Student: The target is a Zn-dependent protease with TPR repeats, from Enterobacteriaceae.

Target sequence: MGSNNYDLARKTLQPLLSADPQNAWYLDLATDIDLGQKKTADAINRLKNAREIRTNPVLQLNLANAYLQGGQAAEAAQILNRYTFSYKDDSNGWDSAGAG

Starting nanobody: QVQLVESGGGLVQAGDSLRLACAASGITFSIDGMGWFRQAPGKEREYIARIRFPFGLTYYADSVKGRYTISRDNAKNTAYLQMNSLKPEDTANYYCAAIRRPSAAPLEIAWDYWGQGTQVTVSS

Co-folded model of the target and the binder:
């Protein structure tokens, strides 16, 4: 049975995030760790304060997921509506943005 | 073009185990993770498990937690789903999916690539 080592993942991630606090990949991984440890409020707070939260679809999806886990379905729906309209239906939206 | 091919499905009896594999090919870029969905006849598709390639972080739906284990083979671009203690209600078409960009979200909309499915039937 596979199990997550959230403490090790957080320890490994922490110096990366400290060196580059607005890196979307690090913020995504921090969210995954927080939500896996049921630290939903921490994930929401971190994502809401991220510099790119309004323009980066990866961070928006993470925030929507954190809202869902926190029981805030209406907030999640607003984000997912914007995402579907702006990114998924726009012919490879964020999927095409980082070609390579 | 990315192609996902599922294998390992079949007919088994309740209490048995099965191991599904999903092999990804045609990759010219990094994949952040792979996951499994299932759909029984007349029901909505259910997100059941995923593994992120960074740190190997996993997620399981409550319906399969403790019975299913997702894993990966770093050398083969392959994810596996070990399914233990199978029940008739696990009968479904099982779909592999992959995500190109980092996303922790267990949301169907986040998944970019999909396999064609492999049938798992569990008889009582």
């Amino acid at each position: 049975m596979g199990s997550n080592n959230y403490d090790l993942a957080r320890k490994t991630l922490q110096p990366l995030l400290s060196a580059d606090p607005q890196n979307a990949w690090y913020l995504d991984l921090a969210t995954d760790i927080d939500l896996g440890q049921k630290k939903t409020a921490d994930a929401i707070n971190r994502l809401k304060n991220a510099r790119e939260i309004r323009t980066n679809p990866v961070l928006q999806l993470n925030l929507a997921n954190a809202y869902l886990q926190g029981g805030q379905a209406a907030e999640a729906a607003q984000i997912l509506n914007r995402y579907t309209f702006s990114y998924k239906d726009d012919s490879n939206g964020w999927d095409s943005a980082g070609a390579g | 073009q990315v192609q996902l091919v599922e294998s390992g499905g079949g007919l088994v009896q309740a209490g048995d185990s099965l191991r599904l594999a999903c092999a990804a090919s045609g990759i010219t870029f990094s994949i952040d993770g792979m996951g499994w969905f299932r759909q029984a006849p007349g029901k909505e598709r259910e997100y059941i498990a995923r593994i992120r390639f960074p740190f190997g972080l996993t997620y399981y739906a409550d319906s399969v937690k403790g019975r299913y284990t997702i894993s990966r083979d770093n050398a083969k671009n392959t994810a596996y789903l070990q399914m233990n203690s199978l029940k008739p209600e696990d009968t479904a078409n099982y779909y592999c999916a992959a995500i190109r960009r980092p996303s922790a979200a267990p949301l169907e909309i986040a998944w970019d690539y999909w396999g064609q499915g492999t049938q798992v039937t569990v008889s009582s």

Tutor: All the structures and changes in binding discussed here are predictions, not measurements.

Student: What do p.Arg101Tyr and p.Pro106Asn do in the nanobody's CDR3?

Tutor: The mutant ranks far better and becomes the incumbent, the design that further substitutions build on. Arg101 rests against target Val58, whereas Tyr101 also lies against target Trp25 and Asp28, a surface that plausibly suits a broad ring. Asn106 replaces proline's packing on target Asn65 with a hydrogen bond. As the pose shifts, binder Ser103 gains a backbone hydrogen bond to target Asp28, and binder Asp32 meets target Trp25, though some packing elsewhere is lost. Neither substitution can be credited alone.

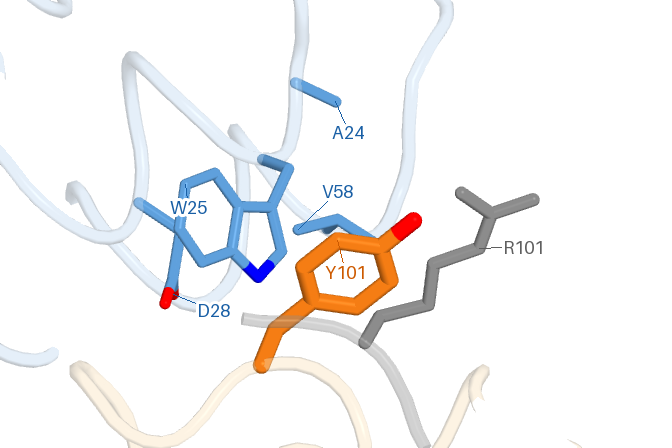
The p.Arg101Tyr site, with the old side chain overlaid in gray, the new one in orange, and target Trp25, Asp28 and Val58 in blue. Only one of the repeated predictions is pictured each time, with dashes for its possible hydrogen bonds; the discussion ignores those that don't recur across predictions.

Student: What about p.Arg50Leu in CDR2?

Tutor: It ranks far worse. Arg50 forms a salt bridge with target Asp32, which neutral leucine cannot do, and the mutant has no reliable placement on the target. That charge pair appears important.

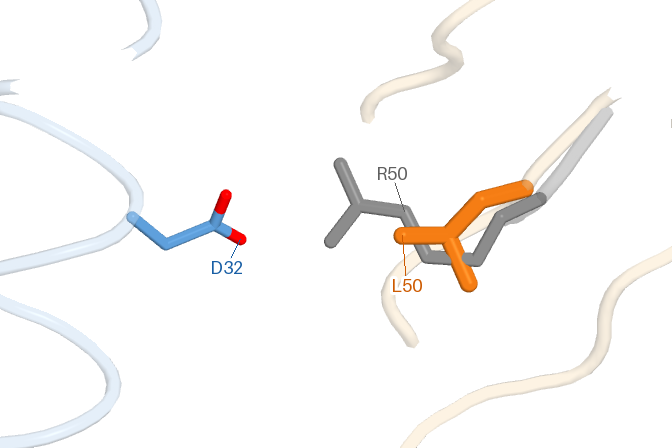
Here p.Arg50Leu is overlaid on the incumbent's pose beside target Asp32.

Student: And p.Asp32Val in CDR1, with p.Tyr101Ile?

Tutor: By the model, this mutant is less likely to bind. Binder Asp32 packs and hydrogen-bonds with target Trp25, while valine finds no lasting partner. Ile101 keeps target Val58 but loses Trp25 and Asp28. Both substitutions give up the tryptophan, which may explain the decline.

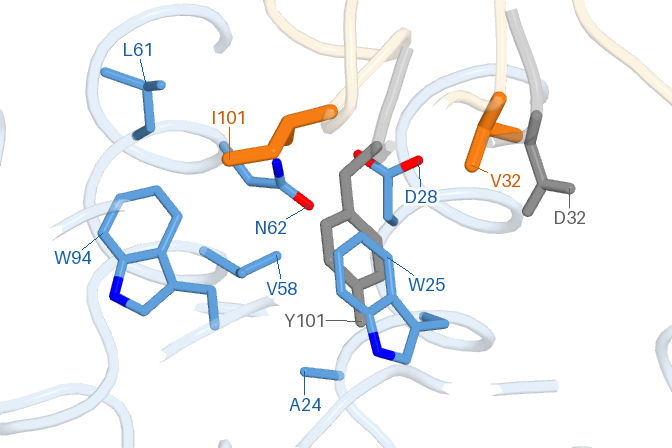
The p.Tyr101Ile and p.Asp32Val sites with target Trp25, Asp28 and Val58.

Student: How does p.Asn106Ala fare?

Tutor: It ranks much worse. Alanine only grazes target Asn65, where asparagine makes a hydrogen bond. The pose moves, and a new salt bridge between binder Asp112 and target Lys88 does not compensate. This single substitution suggests that the amide helps seat the loop.

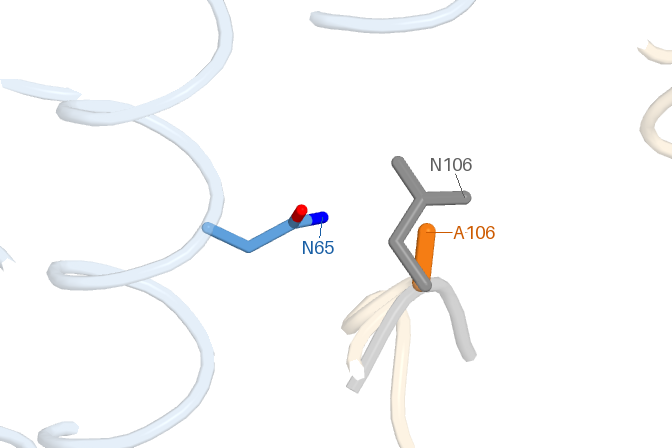
The p.Asn106Ala site beside target Asn65.

Student: What happens with p.Pro102Tyr and p.Ile109Phe in CDR3?

Tutor: The pair ranks far worse. Position 102 trades a faint touch on target Asp28 for one on target Asp32. Ile109 lies against target Tyr83 and Lys88, whereas Phe109 packs against target Trp94 and makes a backbone hydrogen bond there. In the altered pose, binder Tyr101 loses its packing on target Trp25 and Asp28, and binder Ser103 its packing on that aspartate. The added bulk may displace the loop.

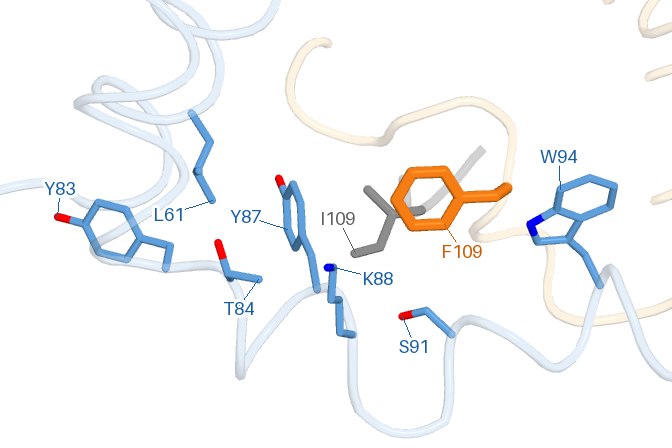
The p.Ile109Phe site among target Tyr83, Lys88 and Trp94.

Student: And p.Asp32Ser with p.Tyr101Asn?

Tutor: Binding is much less likely, by the model, and no dependable pose emerges. Both original residues contact target Trp25, and the smaller polar replacements probably cover that patch poorly.

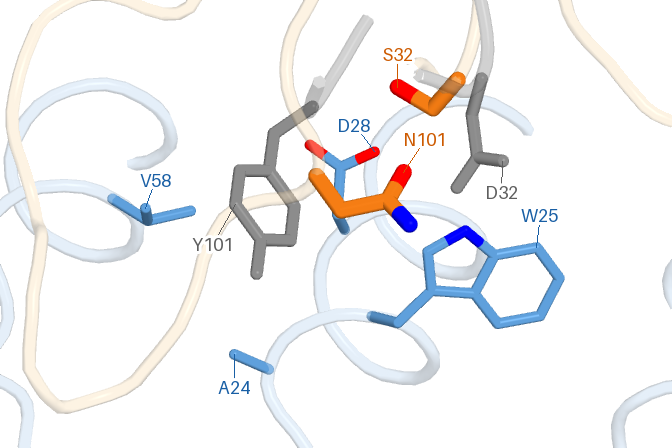
Both p.Tyr101Asn and p.Asp32Ser overlaid on the incumbent's pose near target Trp25, Asp28 and Val58.

Student: What of p.Phe55Met in CDR2, with p.Pro102Tyr?

Tutor: This ranks far worse, with no trustworthy pose. Phe55 covers target Ala9, Thr12 and Leu29, a largely nonpolar patch that flexible methionine may fit less well. However, p.Pro102Tyr also appears in an earlier losing mutant and could be responsible.

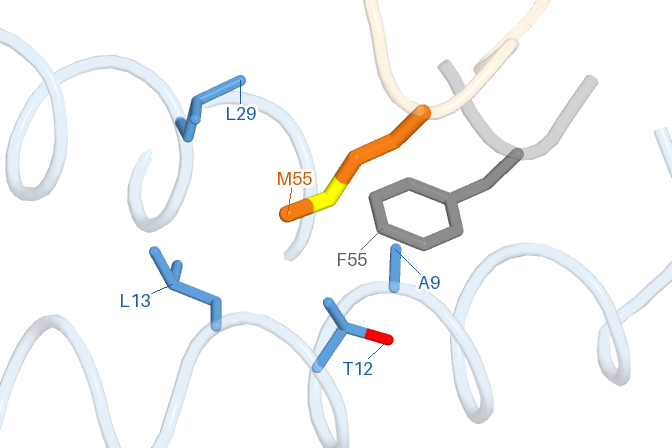
The p.Phe55Met site facing target Ala9, Thr12 and Leu29.

Student: How about p.Arg52Ala in CDR2 and p.Ser103Tyr in CDR3?

Tutor: Together they rank far worse, and the binder's placement is uncertain. Arg52 forms salt bridges with target Asp28 and Asp32, which alanine cannot replace. Ser103 nestles against those aspartates and target Thr31, hydrogen-bonding with target Asp28, Asn62 and Asn65. Tyrosine may be too large there, but the two effects cannot be separated.

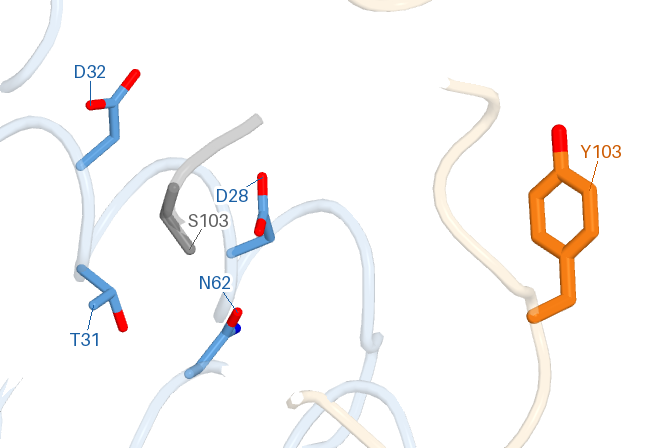
An overlay of p.Ser103Tyr on the incumbent's pose, with target Asp28, Thr31, Asp32 and Asn62.

Student: What do p.Arg50Lys and p.Tyr101Ser give?

Tutor: A mutant far less likely to bind, by the model, and without a settled pose. Lysine keeps the positive charge but may not reproduce arginine's pairing with target Asp32. Serine lacks the ring that spans target Trp25, Asp28 and Val58. Either could account for the drop.

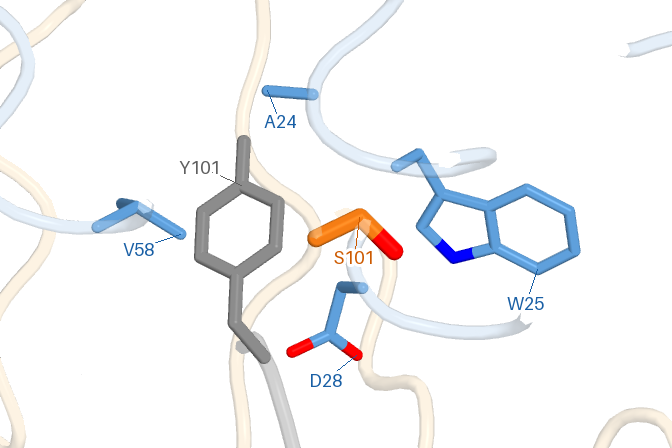
Here p.Tyr101Ser is superimposed on the incumbent's pose near target Trp25, Asp28 and Val58.

Student: And p.Asp32Glu with p.Phe55Gln?

Tutor: These rank much worse, giving no credible pose. Glutamate lengthens the side chain beside target Trp25, while glutamine offers a polar amide to the patch around target Ala9 and Leu29. Both are plausible mismatches.

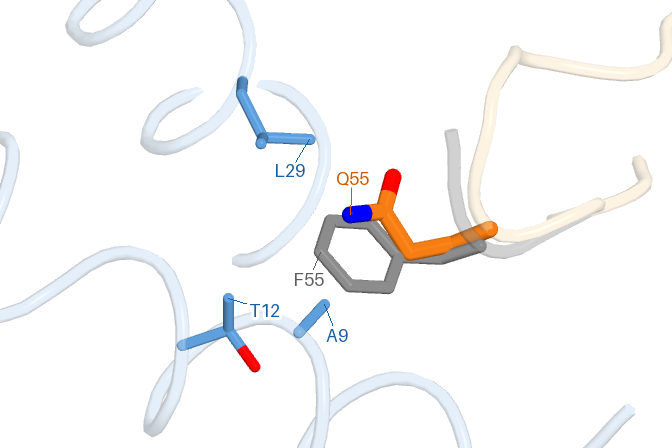
An overlay of p.Phe55Gln on the incumbent's pose, with target Ala9, Thr12 and Leu29.

Student: What follows from p.Ile99Gly and p.Ile109Ala in CDR3?

Tutor: The mutant ranks about the same, so the incumbent stays. Position 99 has no stable target contact either way. Ala109 keeps target Tyr83 and exchanges Lys88 for Leu61 and Trp94, while the pose shifts and binder Ser103 rearranges its hydrogen bonds. Neither isoleucine seems essential.

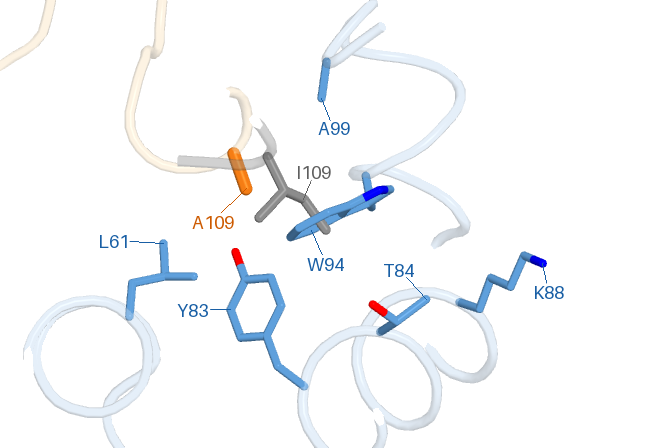
The p.Ile109Ala site with target Leu61, Tyr83, Lys88 and Trp94.

Student: What about p.Ala104Gly in the same loop?

Tutor: That ranks worse. Alanine sits against target Leu61, whereas glycine merely brushes target Asn62 and Asn65 in a shifted pose. Removing the methyl probably costs a nonpolar contact and loosens the loop.

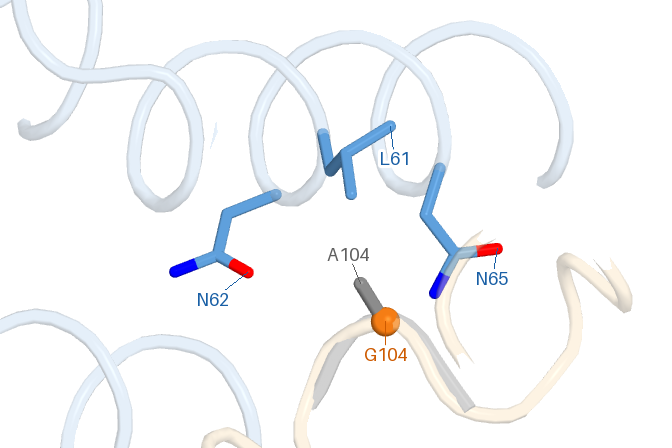
The p.Ala104Gly site near target Leu61, Asn62 and Asn65.

Student: And p.Arg50Lys with p.Leu57Glu in CDR2?

Tutor: The model makes binding far less likely and cannot place the binder reliably. Leu57 packs against target Tyr6, and glutamate would bring negative charge near an acidic surface. Lysine may also disturb the bridge to target Asp32, though its effect is not isolated.

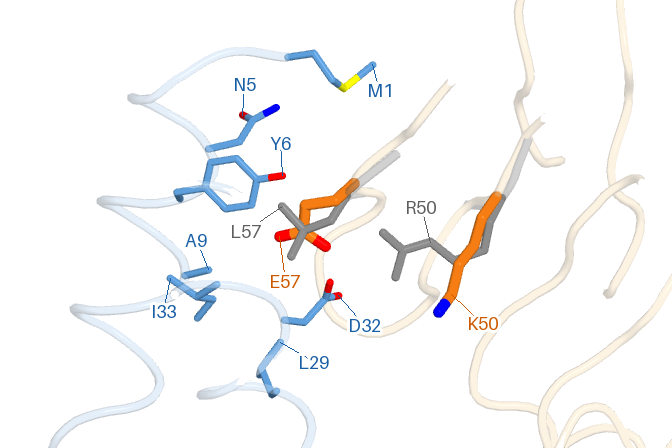
Both p.Leu57Glu and p.Arg50Lys overlaid on the incumbent's pose, with target Tyr6 and Asp32.

Student: How do p.Pro102Leu and p.Asn106Gln fare?

Tutor: They rank far worse, with no convincing pose. Pro102 hardly meets target Asp28, so any value it has may lie in shaping the loop. Glutamine keeps an amide, but its extra length could spoil the hydrogen bond to target Asn65.

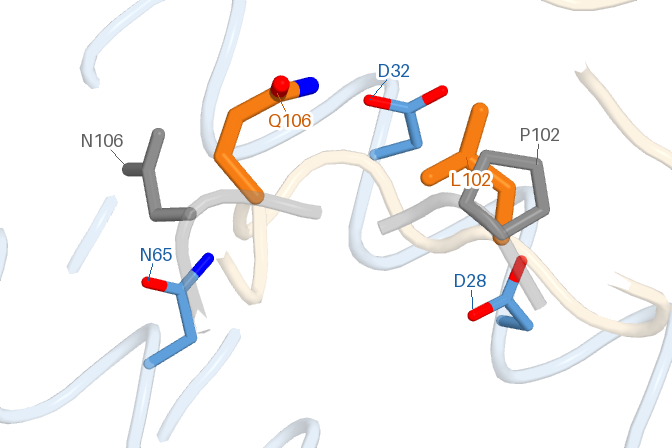
Both p.Asn106Gln and p.Pro102Leu superimposed on the incumbent's pose, with target Asp28, Asp32 and Asn65.

Student: What about p.Gly56Asp in CDR2?

Tutor: It ranks better and becomes the incumbent, retaining Tyr101 and Asn106. Neither glycine nor aspartate here holds a contact with the target. Binder Arg52 gains packing on target Asp28, while binder Phe55 and Leu107 lose theirs on target Leu29 and Leu61, respectively. The contacts do not clearly explain the gain.

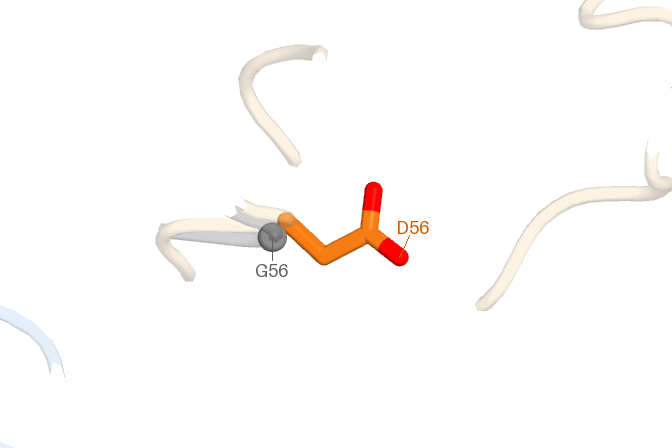
The p.Gly56Asp site, with no target residue close enough to draw.

Student: What do p.Tyr101Arg and p.Leu107Val do in CDR3?

Tutor: Against the new incumbent, they rank far worse. Arg101 keeps target Asp28 and Val58 but loses Trp25. Leu107 reaches target Asn65 and Leu80, while the shorter valine reaches only the latter. Either loss could matter.

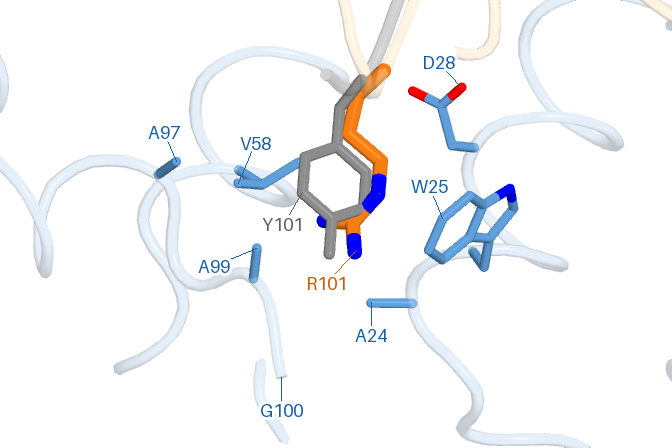
The p.Tyr101Arg site with target Trp25, Asp28 and Val58.

Student: And p.Leu107Thr?

Tutor: This mutant is much less likely to bind, by the model. Like valine, threonine retains target Leu80 and loses Asn65. Both are short and branch near the backbone, suggesting that leucine's reach matters. The previous drop therefore cannot simply be blamed on binder Arg101.

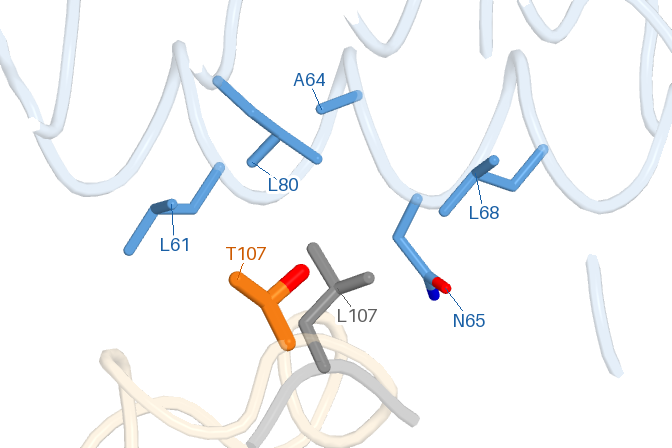
The p.Leu107Thr site near target Asn65, Leu68 and Leu80.

Student: What happens with p.Asn106Gln and p.Ala110Met in CDR3?

Tutor: The pair ranks far worse. In this incumbent, Asn106 only skims target Asn65 and Gln69, and Ala110 only skims target Leu61. Gln106 packs against target Gln69 and Met110 against target Leu61, but the pose shifts and binder Ala104 loses that leucine. The larger side chains may gain their contacts at the expense of the loop's fit.

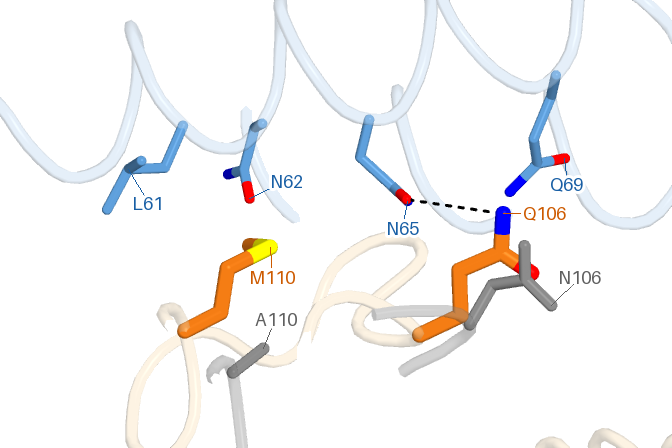
The p.Asn106Gln and p.Ala110Met sites with target Leu61, Asn65 and Gln69.

Student: Which design is best overall?

Tutor: The one carrying p.Gly56Asp, p.Arg101Tyr and p.Pro106Asn. It ranks far better than the start, and its interface is predicted with confidence.

Final nanobody: QVQLVESGGGLVQAGDSLRLACAASGITFSIDGMGWFRQAPGKEREYIARIRFPFDLTYYADSVKGRYTISRDNAKNTAYLQMNSLKPEDTANYYCAAIRYPSAANLEIAWDYWGQGTQVTVSS

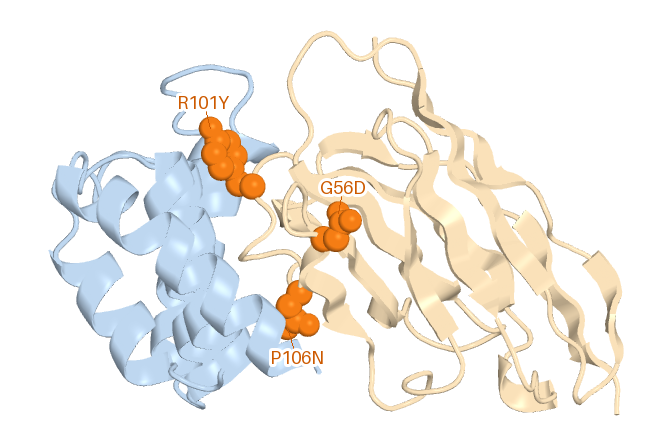
The final complex, with the target pale blue, the binder pale orange, and the side chains that differ from the start as orange spheres.

Student: So what does this target want from a binder?

Tutor: The predictions favor arginines at binder positions 50 and 52, facing the acidic helical surface at target Asp28 and Asp32, with a small, hydrogen-bonding Ser103 alongside. Around that center they favor aromatic Tyr101 and the binder's own Asp32 against target Trp25, and nonpolar Phe55 and Leu57 near target Ala9 and Tyr6. Apart from Arg50, these preferences rest on paired substitutions.

Single substitutions support the binder's Ala104 against target Leu61, Asn106 near target Asn65, and Leu107 spanning target Asn65 and Leu80. They also support binder Asp56, for unclear reasons. Binder positions 99 and 109 tolerate smaller residues. The predictions argue against removing the positive charges, uncovering target Trp25, or shortening binder residues 104, 106 and 107. Extra bulk at binder positions 102, 103, 106, 109 or 110 also looks risky, even where it creates new contacts.